The target is the bacterial HTH-type transcriptional activator HxlR.

Target sequence: MAKGKGPYVCGLDAAVDVVGGKWKPMILWALYAGGTLRFGELRRHVPGVSEKMLIQQLREMETDGIVHREVYREVPPKVEYSLTDLGQSLNRALEPLGLWGDANMERLVANQEAKAAAAVARGA

Starting minibinder: SLLSSEQRMDLKSALLNAVDSEEDEEEFEEFLDSLIIIHVSDGADEEVVREILREYREQARKYKAGEISKEEFKEWIREKLR

Predicted starting complex, target first:
Amino acid sequence: MAKGKGPYVCGLDAAVDVVGGKWKPMILWALYAGGTLRFGELRRHVPGVSEKMLIQQLREMETDGIVHREVYREVPPKVEYSLTDLGQSLNRALEPLGLWGDANMERLVANQEAKAAAAVARGA
Amino acid sequence: SLLSSEQRMDLKSALLNAVDSEEDEEEFEEFLDSLIIIHVSDGADEEVVREILREYREQARKYKAGEISKEEFKEWIREKLR
């Protein structure tokens, strides 16, 4: 079964493909909150991401049209990243999901801990 | 050297992480181009960065051809950017 950029079966399929993964939601929120950021500034707002991974993620997000990369012709050159209008709209679409996560995080963690405890009891 | 300690450490980390990546040729070259732009925009000497990356390309070619091991490639990176 092929994975990647389309064909999509529905809008949720497309949205998850664009924003899915460990880093892209965090990058999106960092740019939403920080506005226009240089690479080093952005990296500091995405804890744990390597330089290699951030470069790759930003390239993909630029290709998907949700991040804009601007290179200023000066000496030395300056590079900045920001959200496009599409990226802004995607971030707004994600806000209710984030709120759902906030509201249910304790329950989700408790459920996982109960499952883990039950599994240990059965294996003993 | 002509790079600061911070510049060397950042570049070293990026290149070491890239050794474990599975990339096609286009992705590889886009990564190297991005490294140049990012580091030079943060004040690194462009000629120094380009020279390091030229040598990295040759080491990467040797690694992909089986002429050096992954650990030999990683050790070259550590020594070059110590």

Every structure and outcome here reflects how a computational model sees the interface, and none comes from an experiment.

## Candidate 1: position 34

The mutation is serine 34 to phenylalanine, in the binder's second helix. The starting design, which serves as the reference, has no reliably predicted placement on the target, so Ser34 has no assignable contacts. The change is predicted to be damaging. The placement stays uncertain, leaving no contacts to explain why.

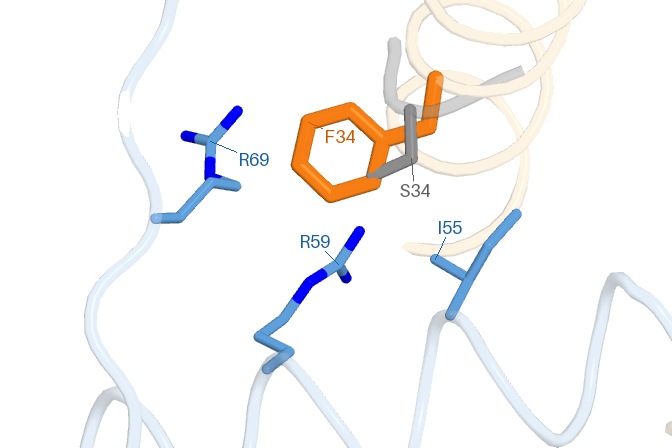
Serine 34 to phenylalanine, with the old side chain in gray, the new one in orange, and target Ile55, Arg59 and Arg69 in blue. The close-ups each come from a single predicted structure, whose polar contacts are dashed; the discussion ignores those that don't recur across predictions.

## Candidate 2: position 39

This candidate takes histidine 39 to lysine, also in helix 2 and without known partners. The swap is predicted to be tolerated, but brings no gain. A flexible positive side chain here does not settle the docking, and the reference keeps histidine.

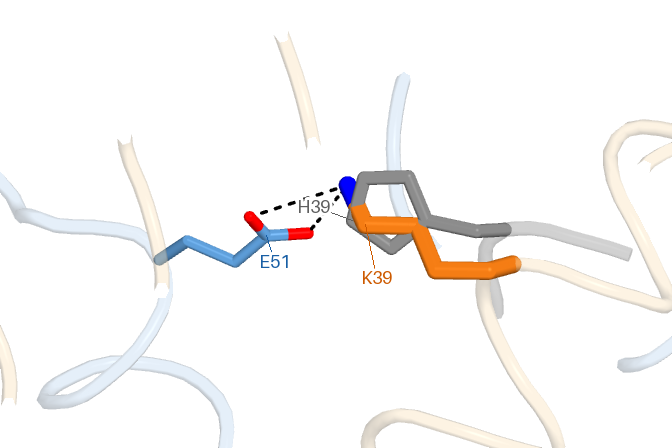
Histidine 39 to lysine, shown with target Glu51.

## Candidate 3: positions 30 and 31

Neighbors in helix 2, neither with defined contacts, change together: glutamate 30 to methionine and phenylalanine 31 to tyrosine. The pair is predicted to diminish binding. There is still no dependable complex to interpret, and neither mutation can be singled out.

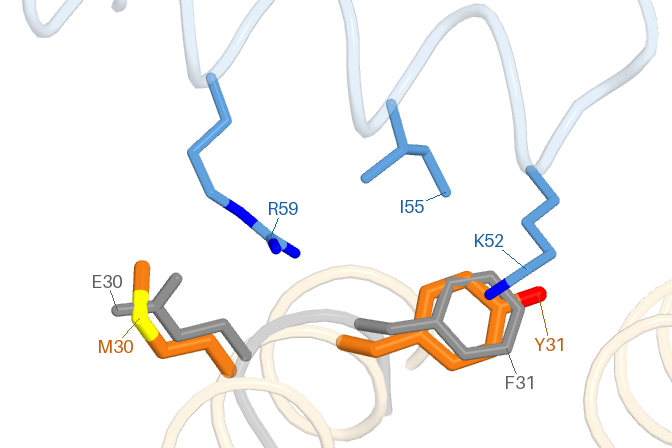
Glutamate 30 to methionine and phenylalanine 31 to tyrosine, with target Lys52, Ile55 and Arg59.

## Candidate 4: positions 31 and 34

Phenylalanine 31 to glutamate and serine 34 to aspartate put acids on helix 2, at sites whose partners are unresolved. This combination is predicted to be damaging. The added negative charge yields no clear binding mode, so the cause stays open.

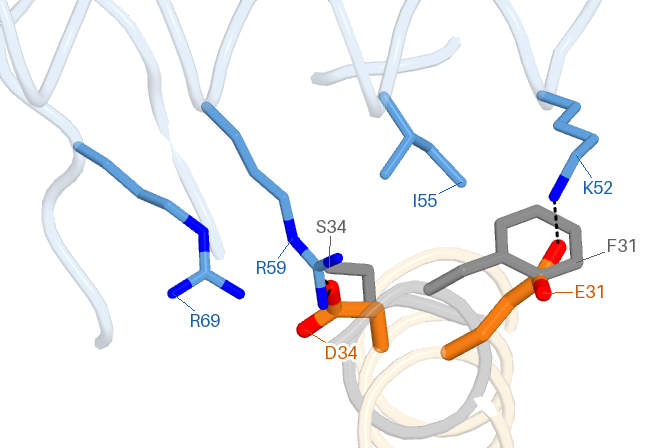
Phenylalanine 31 to glutamate and serine 34 to aspartate, with target Lys52, Ile55, Arg59 and Arg69.

## Candidate 5: position 31

Now phenylalanine 31 to glutamate comes alone, on the same unplaced reference. Predicted binding is essentially unchanged, and the mutation is not kept. Docking remains uncertain, but the comparison suggests that Asp34 caused the loss in candidate 4, at least alongside Glu31.

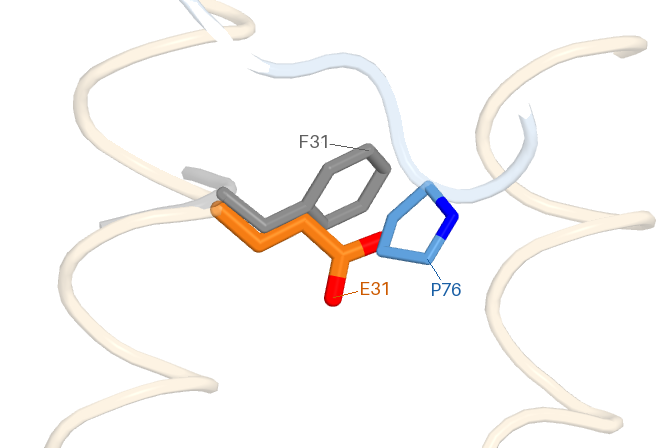
Phenylalanine 31 to glutamate, with the old binder laid onto the new pose and target Pro76 drawn.

## Candidate 6: position 17

In helix 1, the mutation is asparagine 17 to glutamate, again at a site with no established contacts. It is predicted to boost binding greatly, and this candidate becomes the reference.

The binder now has a defined position, with Glu17 hydrogen bonding to target Ser50 and resting against target Lys52. A carboxylate that accepts a hydrogen bond beside a positive residue plausibly anchors the helix.

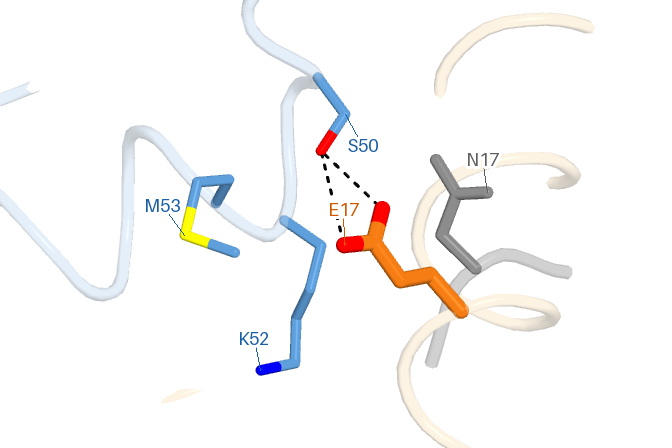
Asparagine 17 to glutamate, with target Ser50, Lys52 and Met53.

## Candidate 7: position 30

Glutamate 30 to arginine reverses the charge of a helix 2 residue that just grazes target Arg59. The reversal is predicted to be damaging, so Glu30 stays. Arg30 lies against Arg59, and repulsion between their positive groups is the likely cost.

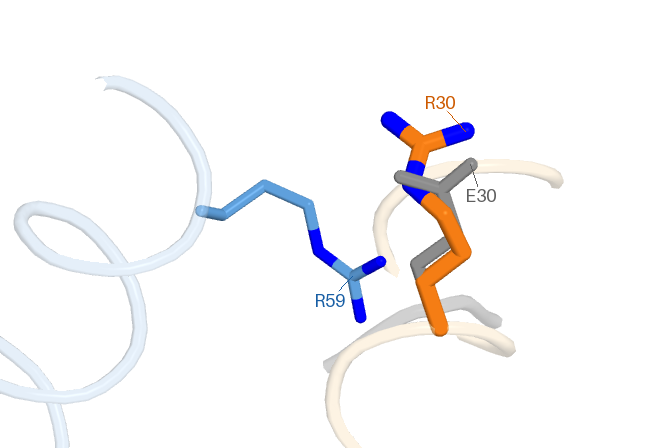
Glutamate 30 to arginine, with target Arg59.

## Candidate 8: positions 10 and 37

The mutations are aspartate 10 to asparagine in helix 1 and isoleucine 37 to leucine in helix 2. Asp10 forms a salt bridge with target Arg43 but also sits near the negative target Glu51, while Ile37 contacts target Val79. Together they are predicted to be advantageous, and both enter the reference.

Asn10 only brushes Arg43 and Glu51, and Leu37 spreads across target Val71, Pro77 and Val79. Hydrogen bonds also appear from binder Ser21 to target Lys52, and from binder Ser41 to target Arg38 and the Pro77 backbone. Relief of charge repulsion, broader hydrophobic packing or both could account for the gain.

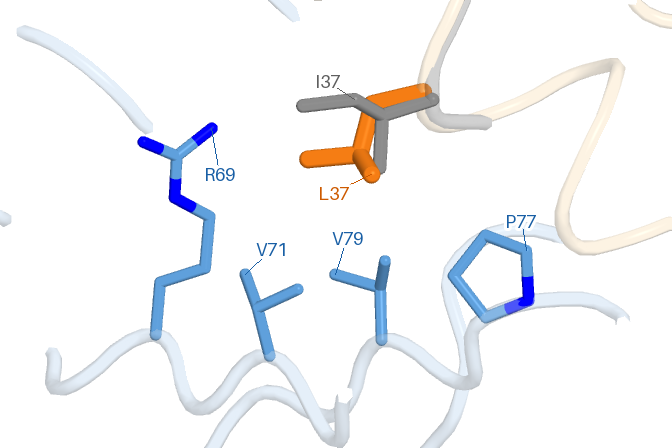
Isoleucine 37 to leucine, with target Arg69, Val71, Pro77 and Val79.

## Candidate 9: positions 18 and 35

Alanine 18 to glutamate in helix 1 is paired with leucine 35 to phenylalanine in helix 2. Ala18 sits against target Lys52, and Leu35 against target Ile55. The pair is predicted to diminish binding sharply, and is discarded. The binder can no longer be placed reliably. Both side chains grow, so crowding is possible, but there are no contacts to confirm it.

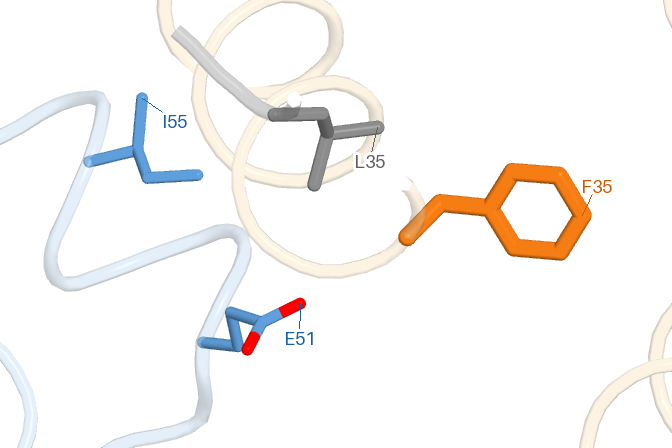
Leucine 35 to phenylalanine, with the variant laid onto the earlier design's pose and target Glu51 and Ile55 drawn.

## Candidate 10: positions 18 and 30

Here alanine 18 to aspartate accompanies glutamate 30 to arginine. In the reference, Ala18 touches target Lys52, and Glu30 now has a salt bridge to target Arg59. The combination is predicted to be tolerated, with no net gain, and the reference stands.

Asp18 makes a salt bridge with Lys52, while Arg30 again brings positive charge next to Arg59. Binder Ala14 loses its packing against target Glu51, and binder Ser21 its hydrogen bond to Lys52. Since Arg30 alone was unfavorable earlier, the new bridge may be offsetting it.

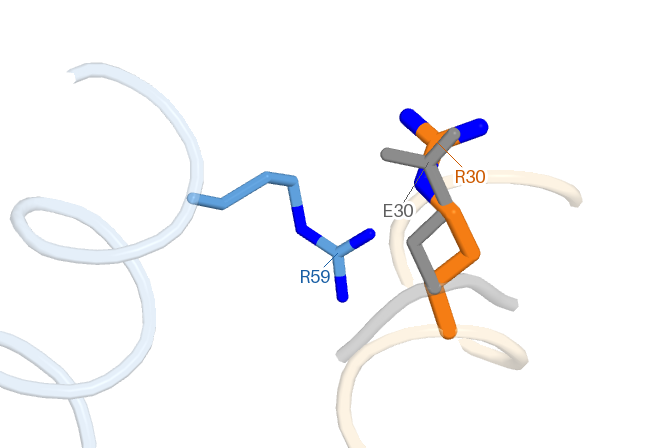
Glutamate 30 to arginine, drawn beside target Arg59.

## Candidate 11: positions 34 and 38

Helix 2 receives serine 34 to aspartate and isoleucine 38 to valine. Both old residues contact target Ile55, and Ile38 also meets target Phe39. These mutations are predicted to boost binding, and both are carried forward.

Asp34 keeps the Ile55 contact and forms salt bridges with target Arg59 and Arg69, while Val38 retains only Phe39. Binder Asn10 now hydrogen bonds to target Arg43 and leans on target Glu51, from which binder Ala14 eases away. Binder Ser41 trades its earlier hydrogen bonds to target Arg38 and Pro77 for contact with target Lys78.

Charge pairing is an appealing explanation, though valine's share cannot be separated. Asp34 looked unfavorable in candidate 4, so its value probably depends on the surrounding sequence and an already docked helix.

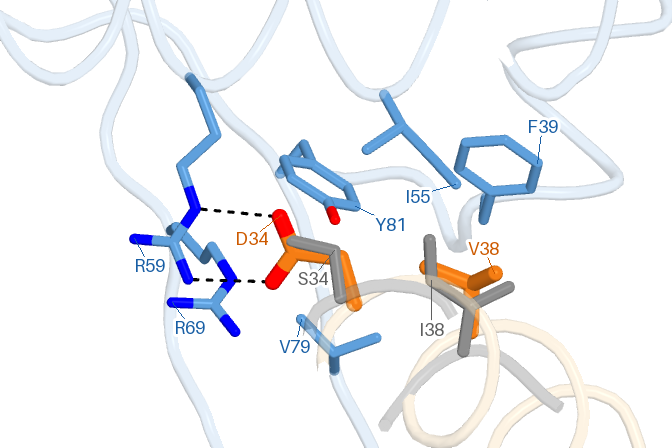
Serine 34 to aspartate and isoleucine 38 to valine, with target Phe39, Ile55, Arg59, Arg69, Val79 and Tyr81.

## Candidate 12: position 14

Alanine 14 to methionine enlarges a helix 1 residue in faint contact with target Glu51 and Lys52. This is predicted to be severely damaging.

Met14 presses against target Glu51, Lys52 and Ile55, but other binder residues give up contacts: Asn10 its hydrogen bond to target Arg43, Leu35 its packing with Ile55, and His39 its packing with Glu51. The methionine seems to act as a wedge, costing more than it adds.

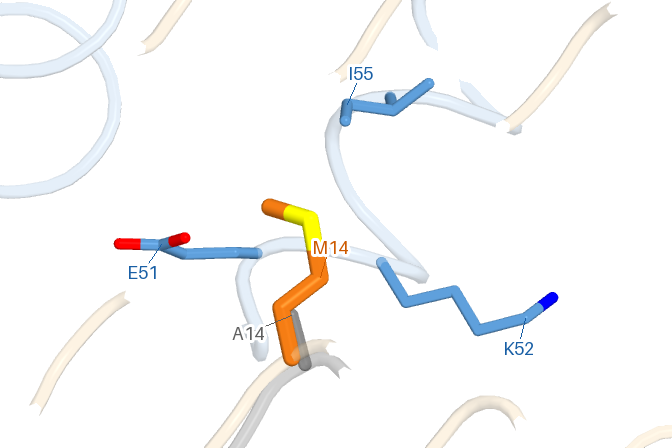
Alanine 14 to methionine, with target Glu51, Lys52 and Ile55.

## Candidate 13: positions 10 and 38

Asparagine 10 to glutamine and valine 38 to isoleucine each add a carbon. Asn10 hydrogen bonds to target Arg43 and contacts target Glu51, while Val38 rests on target Phe39. The result is a predicted drop in binding.

Gln10 merely skims its partners, without the hydrogen bond, whereas Ile38 reaches target Glu51 and Ile55 as well as Phe39. The missing bond or the extra bulk at 38 could be responsible.

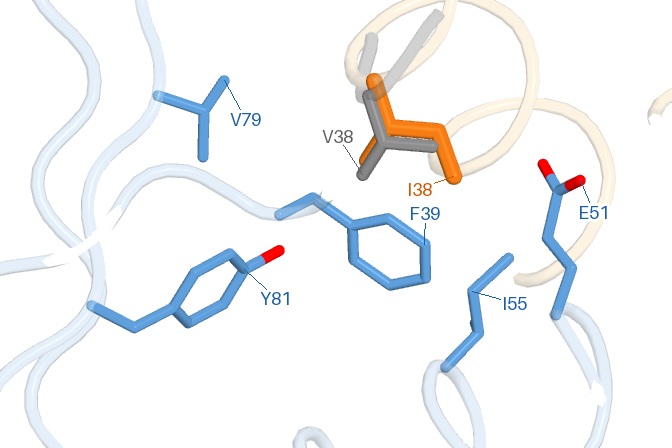
Valine 38 to isoleucine, with target Phe39, Glu51, Ile55, Val79 and Tyr81.

## Candidate 14: positions 17 and 39

This candidate combines glutamate 17 to aspartate with histidine 39 to phenylalanine. Glu17 engages target Ser50 and Lys52, and His39 both touches and hydrogen bonds to target Glu51. Binding is predicted to diminish greatly.

Asp17 preserves glutamate's contacts, and binder Asn10 gains a hydrogen bond to Glu51. The new phenylalanine lies against Glu51 but cannot hydrogen bond to it. Covering a carboxylate with a nonpolar ring is probably costly, although the shorter acid at 17 may also strain the fit.

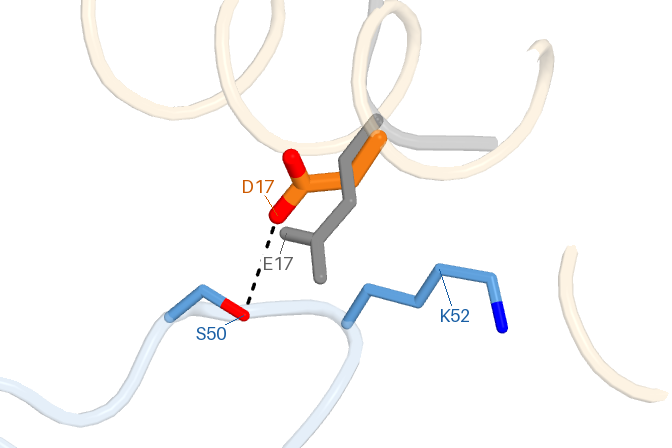
Glutamate 17 to aspartate, with target Ser50 and Lys52.

## Candidate 15: positions 10 and 31

Asparagine 10 to lysine comes with phenylalanine 31 to leucine. Asn10 interacts with target Arg43 and Glu51, and Phe31 lies across target Lys52 and Ile55. Jointly, the mutations are predicted to be damaging.

Leu31 keeps the same partners, but Lys10 replaces the hydrogen bond to Arg43 with a nearby like charge. Repulsion is the more visible explanation, though losing the aromatic ring could matter too.

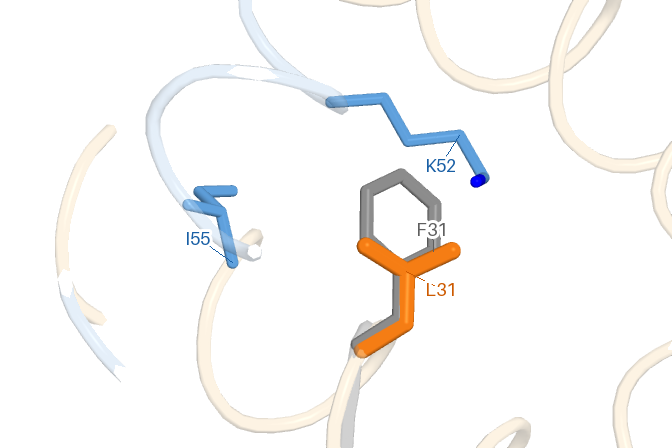
Phenylalanine 31 to leucine, with target Lys52 and Ile55.

## Candidate 16: positions 21 and 38

The mutations are serine 21 to tyrosine, in the loop after helix 1, and valine 38 to tyrosine. Ser21 hardly reaches target Lys52, and Val38 contacts target Phe39. The pair is predicted to be strongly damaging.

Tyr21 meets target Lys52 and Met53. Tyr38 contacts target Phe39, Ile55, Val79 and Tyr81, hydrogen bonding to Tyr81, and binder Ala14 and Ser41 regain earlier contacts. However, binder Asn10 loses its hold on target Arg43 and Glu51, and binder Glu30 its salt bridge to target Arg59. One or both rings may shift the binder away from these polar partners.

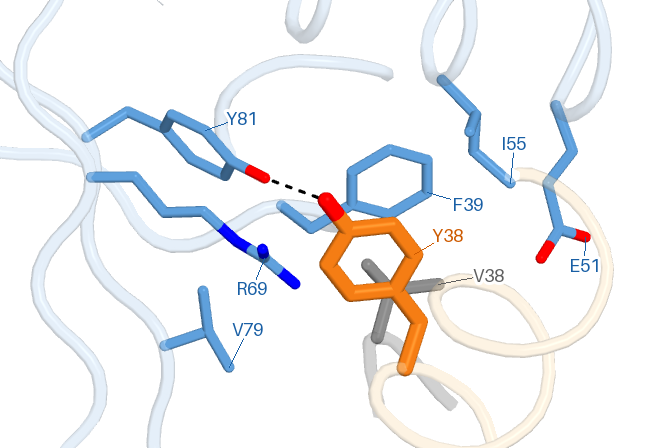
Valine 38 to tyrosine, with target Phe39, Glu51, Ile55, Arg69, Val79 and Tyr81.

## What the predictions favor

The best design is candidate 11, which has a confidently modelled interface and is predicted to bind far better than the start. Its new residues are Asn10, Glu17, Asp34, Leu37 and Val38.

Final sequence: SLLSSEQRMNLKSALLEAVDSEEDEEEFEEFLDDLILVHVSDGADEEVVREILREYREQARKYKAGEISKEEFKEWIREKLR

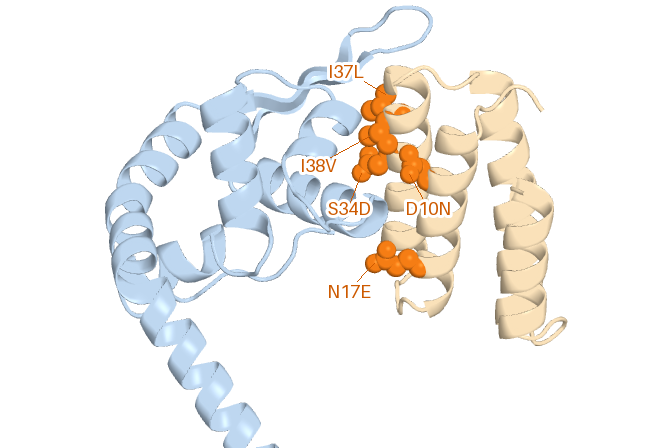
The final complex, with the target in pale blue, the binder in pale orange, and side chains that differ from the start as orange spheres.

The predictions favor acids facing HxlR's basic residues. Binder Glu17, at target Ser50 and Lys52, has the clearest support, as the only gain from a lone mutation. Binder Glu23 also pairs with Lys52, Glu30 with target Arg59, and Asp34 with target Arg59 and Arg69. Around the mixed charges of target Arg43 and Glu51, hydrogen bonding side chains such as binder Asn10 and His39 appear preferable.

The nonpolar contacts come from binder Phe31 and Leu35 on target Ile55, Leu37 on target Val71, Pro77 and Val79, and a compact Val38 on target Phe39. Binder Ser41 and Asp42 add hydrogen bonds to the target backbone.

The predictions argue against bulk at binder position 14 and an uncompensated positive charge at 30. Less certainly, because these came in pairs, they disfavor lysine at 10 and aromatic replacements at 21, 35, 38 and 39. Extra packing tends not to pay when it displaces existing hydrogen bonds and salt bridges.